The target is a DUF2141 domain-containing protein from Prevotellaceae.

Target sequence: MKKIMLSATLLMLFSCATFAQNLEITISGIRNSKGKILLMIESDNLKTPNKYMSEITGKSCNFVLNNIQEGTYKISAFHDENGNYEIDKDEKGIPTEGFILKTIKINKTDLVSKKDTKIDTKLFYPKTAE

Starting minibinder sequence: QNFFGGGFGSYKEAYKQLKKLMSKDKFIKILKLSNDELKEFDDEEVEILVIYLKMNDFDVEKTLKEFKKKISKEKYKYADEVLENLSQ

Predicted starting complex, target first:
């Protein structure tokens, strides 16, 4: 059955048995409500980049990633104002949309503690809206 | 004729010409090799510095003023040194 709650329940139960840890990413400084925030997570322990998307309901948005393993993670995001799923650039190659770029390391010590990893970051817009 | 040109403005001109001949990633690597103080900045801060340099046509004083608004005050001394080196 496609909507089986047992599958979600089994994942949550399995996560609880393995000391599940969360990575919380707060992105602030969203300059307008056009489009969406696109986020990508890369790591050597991921076969393909994990991709996420958030609607814009204010000047900030949150991403919560569960069951994070130890490793080094490259986190990139941008404000896709026109909805084309790409970070737009001008003729000089300067991004015209806001972005973030962070690298974090999650150690075993972080995973065995009850503490979630929290990242607060602000979009950088190279050019003003005007 | 030397690799970076002559005079004070020529070092800035040499970096502009090298940037035209190389990828952004290679330019960032050269900046980091030439300025130990850049290791005090994370990858995003280095990217922001490069963006401001490009937008300001490598005007060091204008770039420094804008870049300081995007970094913490404890890093100002490292930004001063990086941009002073680029002015030579």

All structures and binding effects described here come from calculation rather than experiment.

The first design is F8→W/E44→M, in a binder loop and helix 3 respectively. Neither original residue has assignable contacts, because the starting binder cannot be placed reliably on the target. The variant is a better predicted binder and becomes the baseline. W8 lies against target S76 and L101, while M44 meets F99, I100, L101 and F124. That largely hydrophobic patch plausibly suits methionine better than a carboxylate, though either mutation could be responsible.

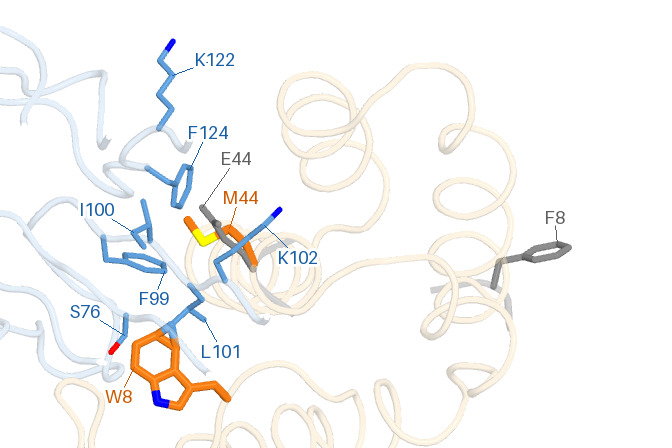
E44→M and F8→W near target S76, F99, I100, L101 and F124, with old side chains gray, new ones orange and target residues blue. The close-ups each come from a single predicted structure, whose polar contacts are dashed; only those that persist from model to model count as bonds in the text.

In N2→R/M44→V, the loop residue N2 only grazes target M40 and E42, whereas M44 occupies the hydrophobic patch. The calculation strongly disfavors the pair, and no dependable binding mode remains. Valine may be too short to stand in for methionine, although the arginine could also contribute.

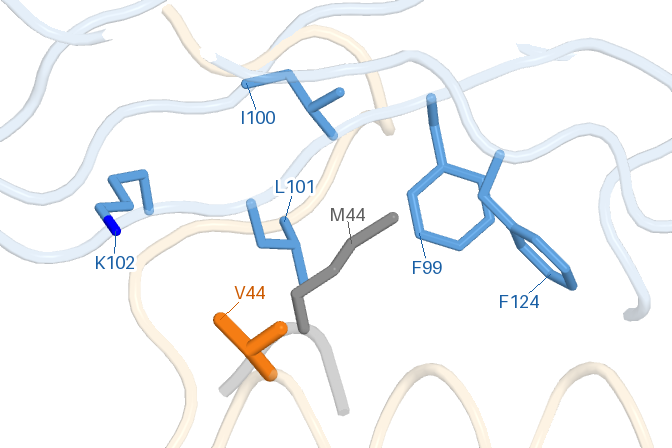
M44→V overlaid on the earlier pose, with target F99, I100, L101 and F124.

Next comes F27→Q/E47→I. F27, in helix 2, has no persistent target contact, and E47, in helix 3, rests against target F99 and L101. The combination is predicted to be beneficial and is carried forward. Q27 stays out of the interface and I47 keeps F99. The binder shifts, bringing its M55 to target K127, while its D43 loses a hydrogen bond to T103 and its I51 leaves P95. Removing a charge beside an aromatic ring is a reasonable explanation, but position 27 may matter through the fold.

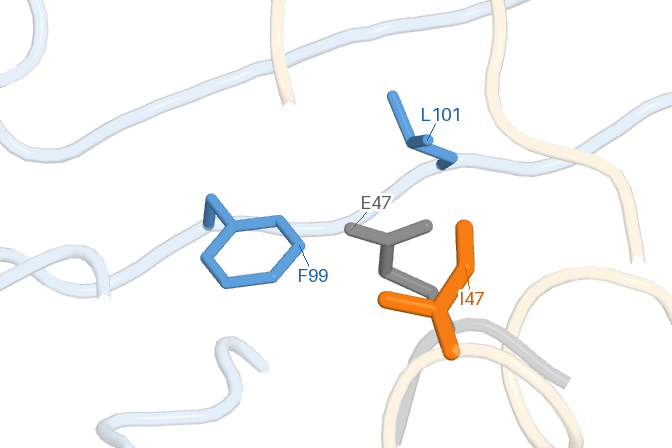
E47→I beside target F99 and L101.

F4→Y/M44→K alters a loop residue that brushes target K89, along with the methionine on the F99–L101 strand. This is a much poorer predicted binder, with no well-defined pose. Lysine has the length of methionine, but would bring a charge into nonpolar surroundings. The tyrosine's effect cannot be separated from this.

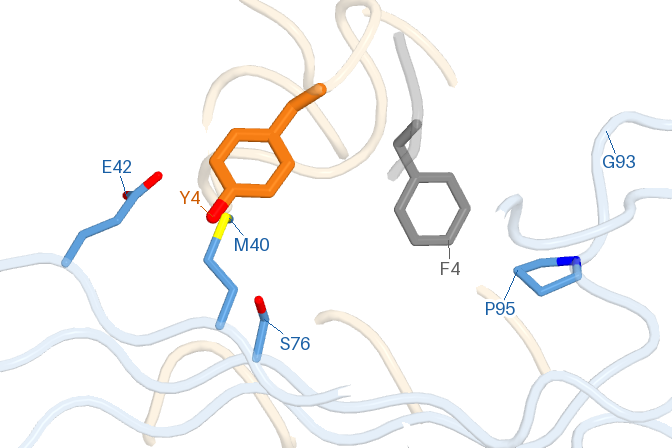
F4→Y overlaid on the earlier pose, with target M40, E42, S76, G93 and P95.

With M44→I/I51→L, both mutations fall in helix 3, where M44 covers its patch and I51 contacts target I94, F99, F124 and P126. The pair is predicted to be strongly deleterious, and the binder again has no reliable placement. Both replacements are hydrophobic and of similar volume to the originals, so shape appears to matter at one or both sites.

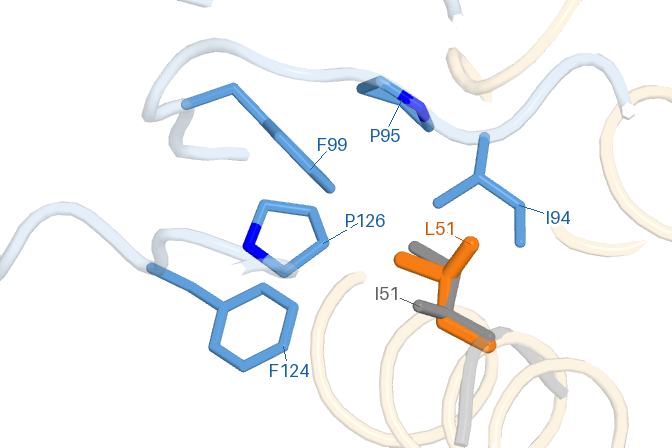
I51→L among target I94, P95, F99, F124 and P126.

I51→F/M55→L changes the same isoleucine and the methionine a turn further along, which touches target I94, P126 and K127. This design is heavily disfavored by the calculation. F51 retains the isoleucine's partners and adds target P95, L55 loses K127, and the binder moves. The ring may be too bulky to let the helix settle, or leucine may lack the necessary reach.

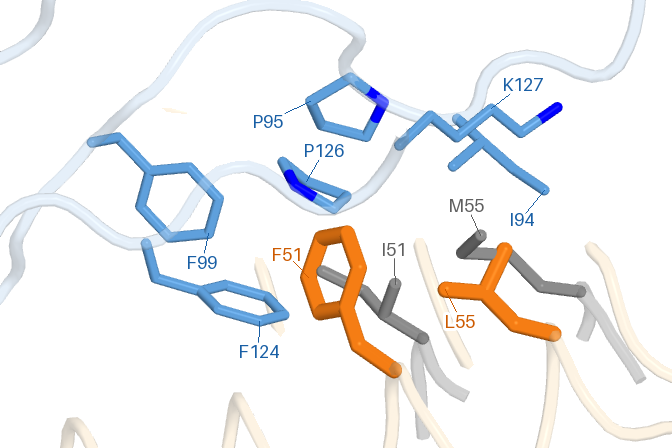
I51→F and M55→L with target I94, P95, F99, F124, P126 and K127.

In I28→E/K70→Q, I28 of helix 2 makes no lasting contact with the target, and K70 of helix 4 leans on target F124. The result is a better predicted binder and the new baseline. E28 remains outside the interface and Q70 keeps F124. In the adjusted pose, binder F4 gains target M40, W8 gains F99 and L21 gains G93, while M55 loses K127. Reducing positive charge near a lysine-rich surface might help, but the local contacts offer no clear explanation.

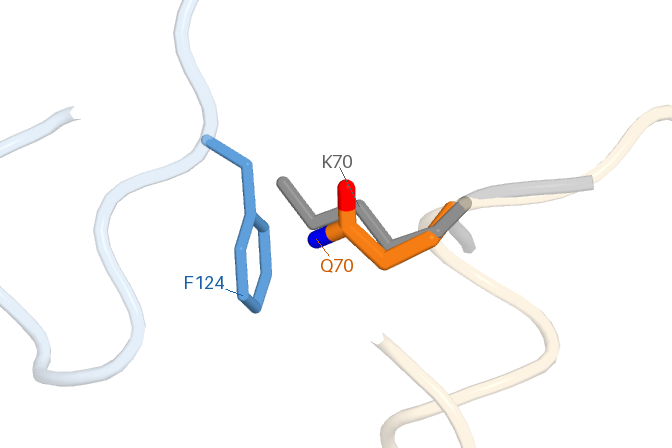
K70→Q next to target F124.

L21→Y/M44→V combines a mutation in helix 1, where L21 touches target G93, with one at the methionine spanning F99, I100, L101 and F124. The calculation disfavors it by a wide margin. Y21 adds target K92, but V44 holds only L101. The binder shifts, its N-terminal loop rearranges, and W8 and M55 lose target F99 and P126 respectively. Valine has now accompanied a large predicted loss with two different partners, which suggests that position 44 needs a longer side chain.

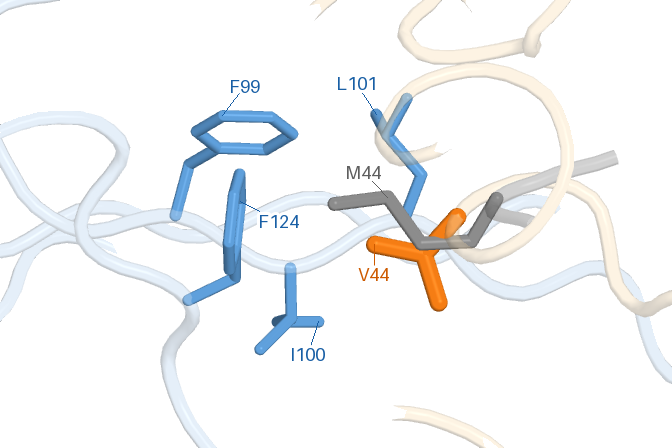
M44→V with target F99, I100, L101 and F124.

The triple mutation W8→F/Y11→F/I47→E involves W8, which now sits against target I87, K89, P95 and F99; Y11 of helix 1, which skims L101; and I47, on F99. It is predicted to be highly deleterious. In the shifted complex F8 touches only target S76, F11 has no consistent partner, and E47 remains by F99. The smaller ring at 8 and the restored charge at 47 are both plausible causes, and the missing hydroxyl at 11 may add to them.

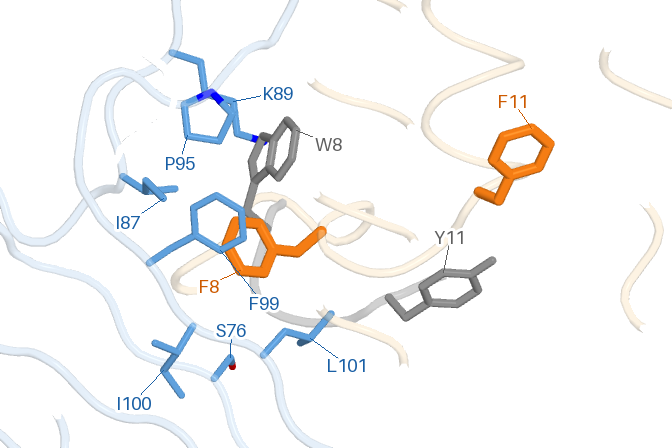
W8→F and Y11→F with target S76, I87, K89, P95, F99 and L101.

For L18→F/I48→T, the original L18 in helix 1 has no stable target partner, while I48 in helix 3 contacts target F124. The design is a far poorer predicted binder and cannot be positioned with confidence. Threonine would offer F124 a smaller, more polar surface, though the larger residue at 18 could also be involved.

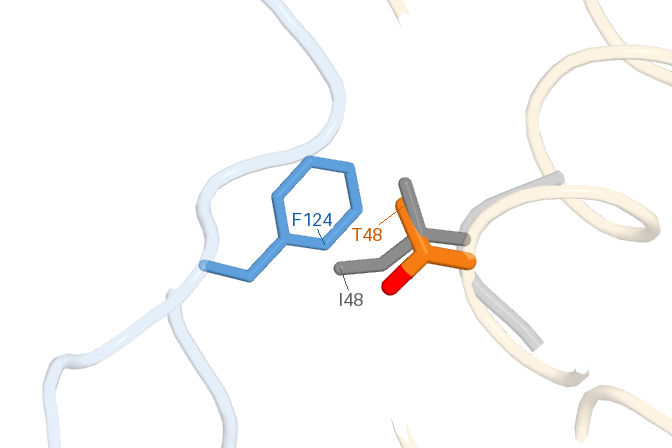
I48→T overlaid on the earlier pose beside target F124.

F3→L/F4→H replaces neighboring aromatics in the N-terminal loop, where F3 touches target M40 and F4 touches L39, M40, K51 and F78. The pair is predicted to be roughly neutral, and the baseline stands. L3 moves to target K51 and Y85, H4 keeps M40, and binder M55 regains K127. The loop seems able to accommodate these side chains by exchanging partners.

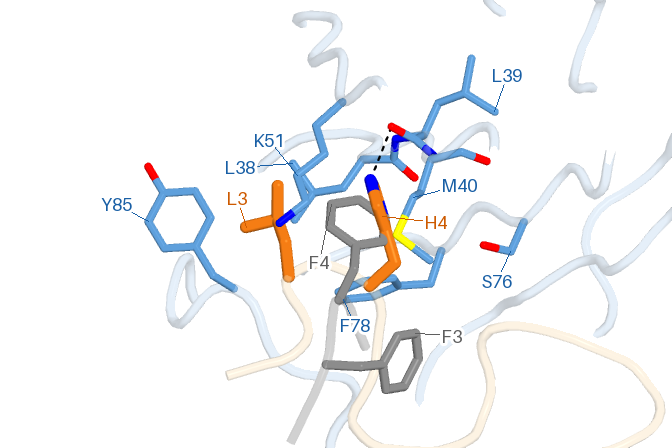
F3→L and F4→H near target L39, M40, K51, F78 and Y85.

Y11→M/I48→L changes the tyrosine lightly touching target L101 and the isoleucine against F124. The calculation strongly disfavors this design, which has no settled binding mode. With threonine and leucine both appearing in much poorer predicted binders, position 48 may need isoleucine's particular shape, but losing the ring at 11 is another possible cause.

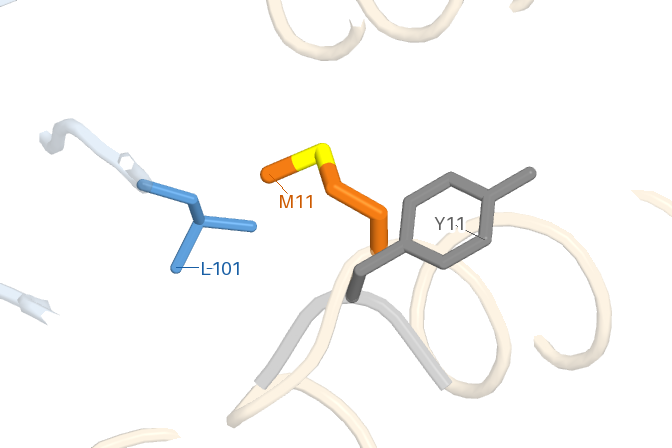
Y11→M beside target L101.

In L18→F/N35→K, neither L18 nor N35, in helix 2, has a persistent target contact. Together the mutations are predicted to be beneficial, and both enter the baseline. F18 reaches target P95 and F99 while K35 stays clear of the interface. Binder I51 also picks up target I94, and M55 picks up K127. The added nonpolar contact may help, and the result points toward I48→T as the main liability in the earlier design containing F18.

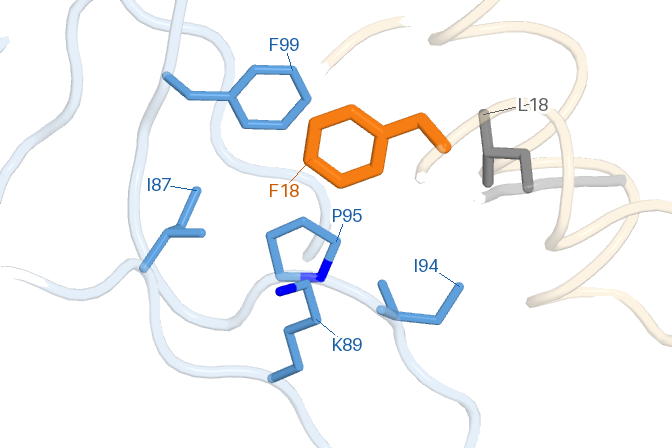
L18→F with target I87, K89, I94, P95 and F99.

G9→V/I51→M pairs a loop glycine that just reaches target M40 with the isoleucine against I94, F99, F124 and P126. This variant is a poorer predicted binder. V9 makes a backbone hydrogen bond to target S76 and contacts F78, and binder W8 takes up L38, L39 and M40 as F4 loses L39, M40 and F78. M51 gains target P95 but gives up I94 and F124. The cost could lie in the reorganized loop or in a less complete fit at 51.

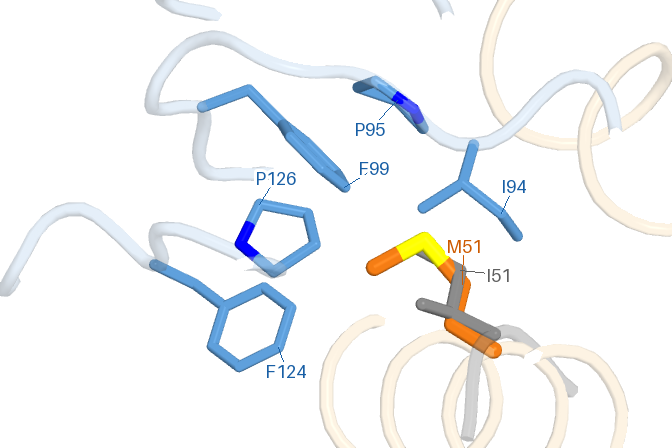
I51→M among target I94, P95, F99, F124 and P126.

Y11→F/M44→E alters two well-connected residues. In the current baseline, Y11 lies against target K74, L101 and K102, with a hydrogen bond to T103 and a backbone hydrogen bond to E42, while M44 occupies its usual patch. The design is disfavored by the calculation. The binder shifts and F11 keeps only target L101. E44 also touches L101, hydrogen bonds to its backbone and forms a salt bridge with target K102, but loses F99, I100 and F124. These polar interactions apparently cannot make up for the lost hydrophobic contact and tyrosine hydroxyl.

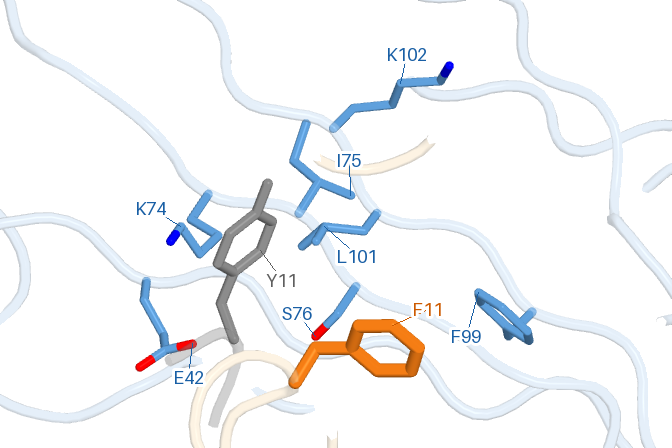
Y11→F with target E42, K74, I75, L101 and K102.

In Q1→F/G5→R, the terminal Q1 has no regular partner, and the loop residue G5 makes a backbone-to-backbone hydrogen bond with target Y85. The predicted effect is about neutral, so neither mutation is kept. F1 grazes target M53, R5 only brushes Y85, and binder M55 loses K127. This end of the loop again looks adaptable.

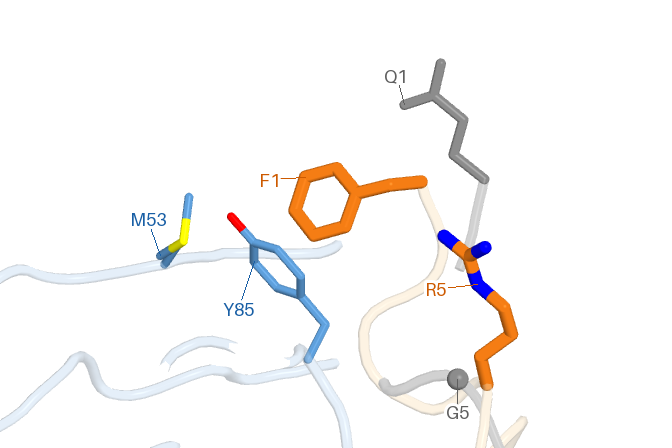
Q1→F and G5→R near target M53 and Y85, with the old binder overlaid on the new pose.

F4→M/M55→Y replaces the phenylalanine contacting target L38, L39, M40 and F78 and the methionine contacting I94, P126 and K127. The calculation finds a much poorer predicted binder. M4 retains only F78, whereas Y55 keeps the methionine's partners and adds a hydrogen bond to target D90, and binder L21 gains I94. Lost contact at 4 may matter, but histidine was tolerated there alongside L3, so the bulk of Y55 is also suspect.

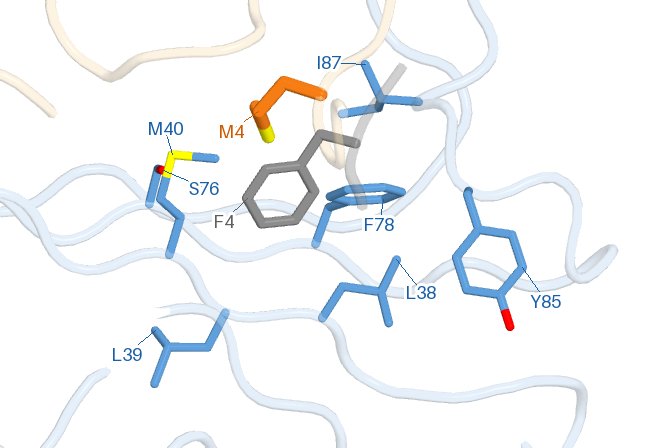
F4→M with target L38, L39, M40 and F78.

F18→L/I30→L/L64→A changes the ring on target P95 and F99, plus residues in helices 2 and 4 that have no lasting target contact. The calculation favors this combination, which becomes the baseline. L18 now keeps both P95 and F99, so that contact does not require an aromatic ring. L30 and A64 remain outside the interface. Binder L21 gains target I94 and F3 gains M40, while F4 exchanges F78 for K51. Altered packing within the binder may be responsible, though the contacts do not establish this.

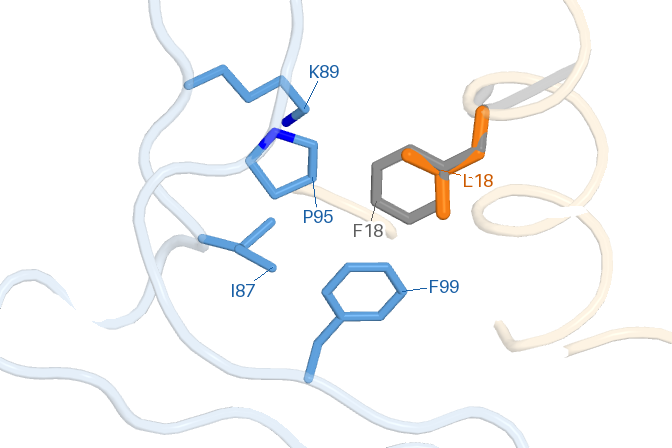
F18→L with target I87, K89, P95 and F99.

This design is the best of the run and a far better predicted binder than the start, with a confidently modelled interface. It carries F8→W/F27→Q/I28→E/I30→L/N35→K/E44→M/E47→I/L64→A/K70→Q, with position 18 back at leucine.

Final sequence: QNFFGGGWGSYKEAYKQLKKLMSKDKQEKLLKLSKDELKEFDDMEVIILVIYLKMNDFDVEKTAKEFKKQISKEKYKYADEVLENLSQ

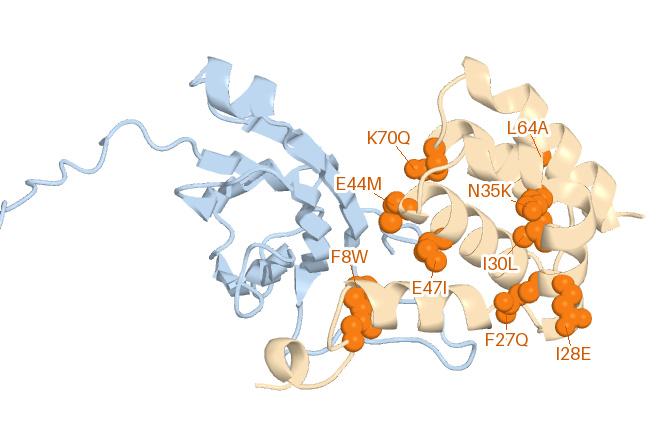
The final complex, with the target pale blue, the binder pale orange and side chains that differ from the start shown as orange spheres.

For this target, the predictions favor a closely fitted hydrophobic face on binder helix 3. It presents a long, unbranched, nonpolar M44 to target F99, I100, L101 and F124, and isoleucines at 47, 48 and 51 to the surface formed by I94, F99, F124 and P126. A flexible M55 continues it to target K127. At the margins, binder Y52 and Q70 meet target F124, K54 lies against I94, and D57 forms a salt bridge with K92.

On the binder's N-terminal side, the favored arrangement has a large aromatic W8 against target I87 and F99, and Y11 supplying both a ring and hydrogen bonding near K74 and L101–T103. Y15 adds contact with target L101, leucine or phenylalanine at 18 covers P95 and F99, and L21 meets G93 and I94. Binder F3 contacts target L38–M40, F78 and Y85, although that end of the loop tolerates some variation.

The calculations argue against charged or β-branched residues at binder position 44, a carboxylate at 47, a smaller ring at 8, and replacing Y11, I48, I51 or M55, even conservatively. Since every design combines mutations, these preferences are inferences, best supported at position 44. An added hydrogen bond or salt bridge does not by itself improve predicted binding, and preserving the nonpolar fit around target F99 and F124 appears to matter more.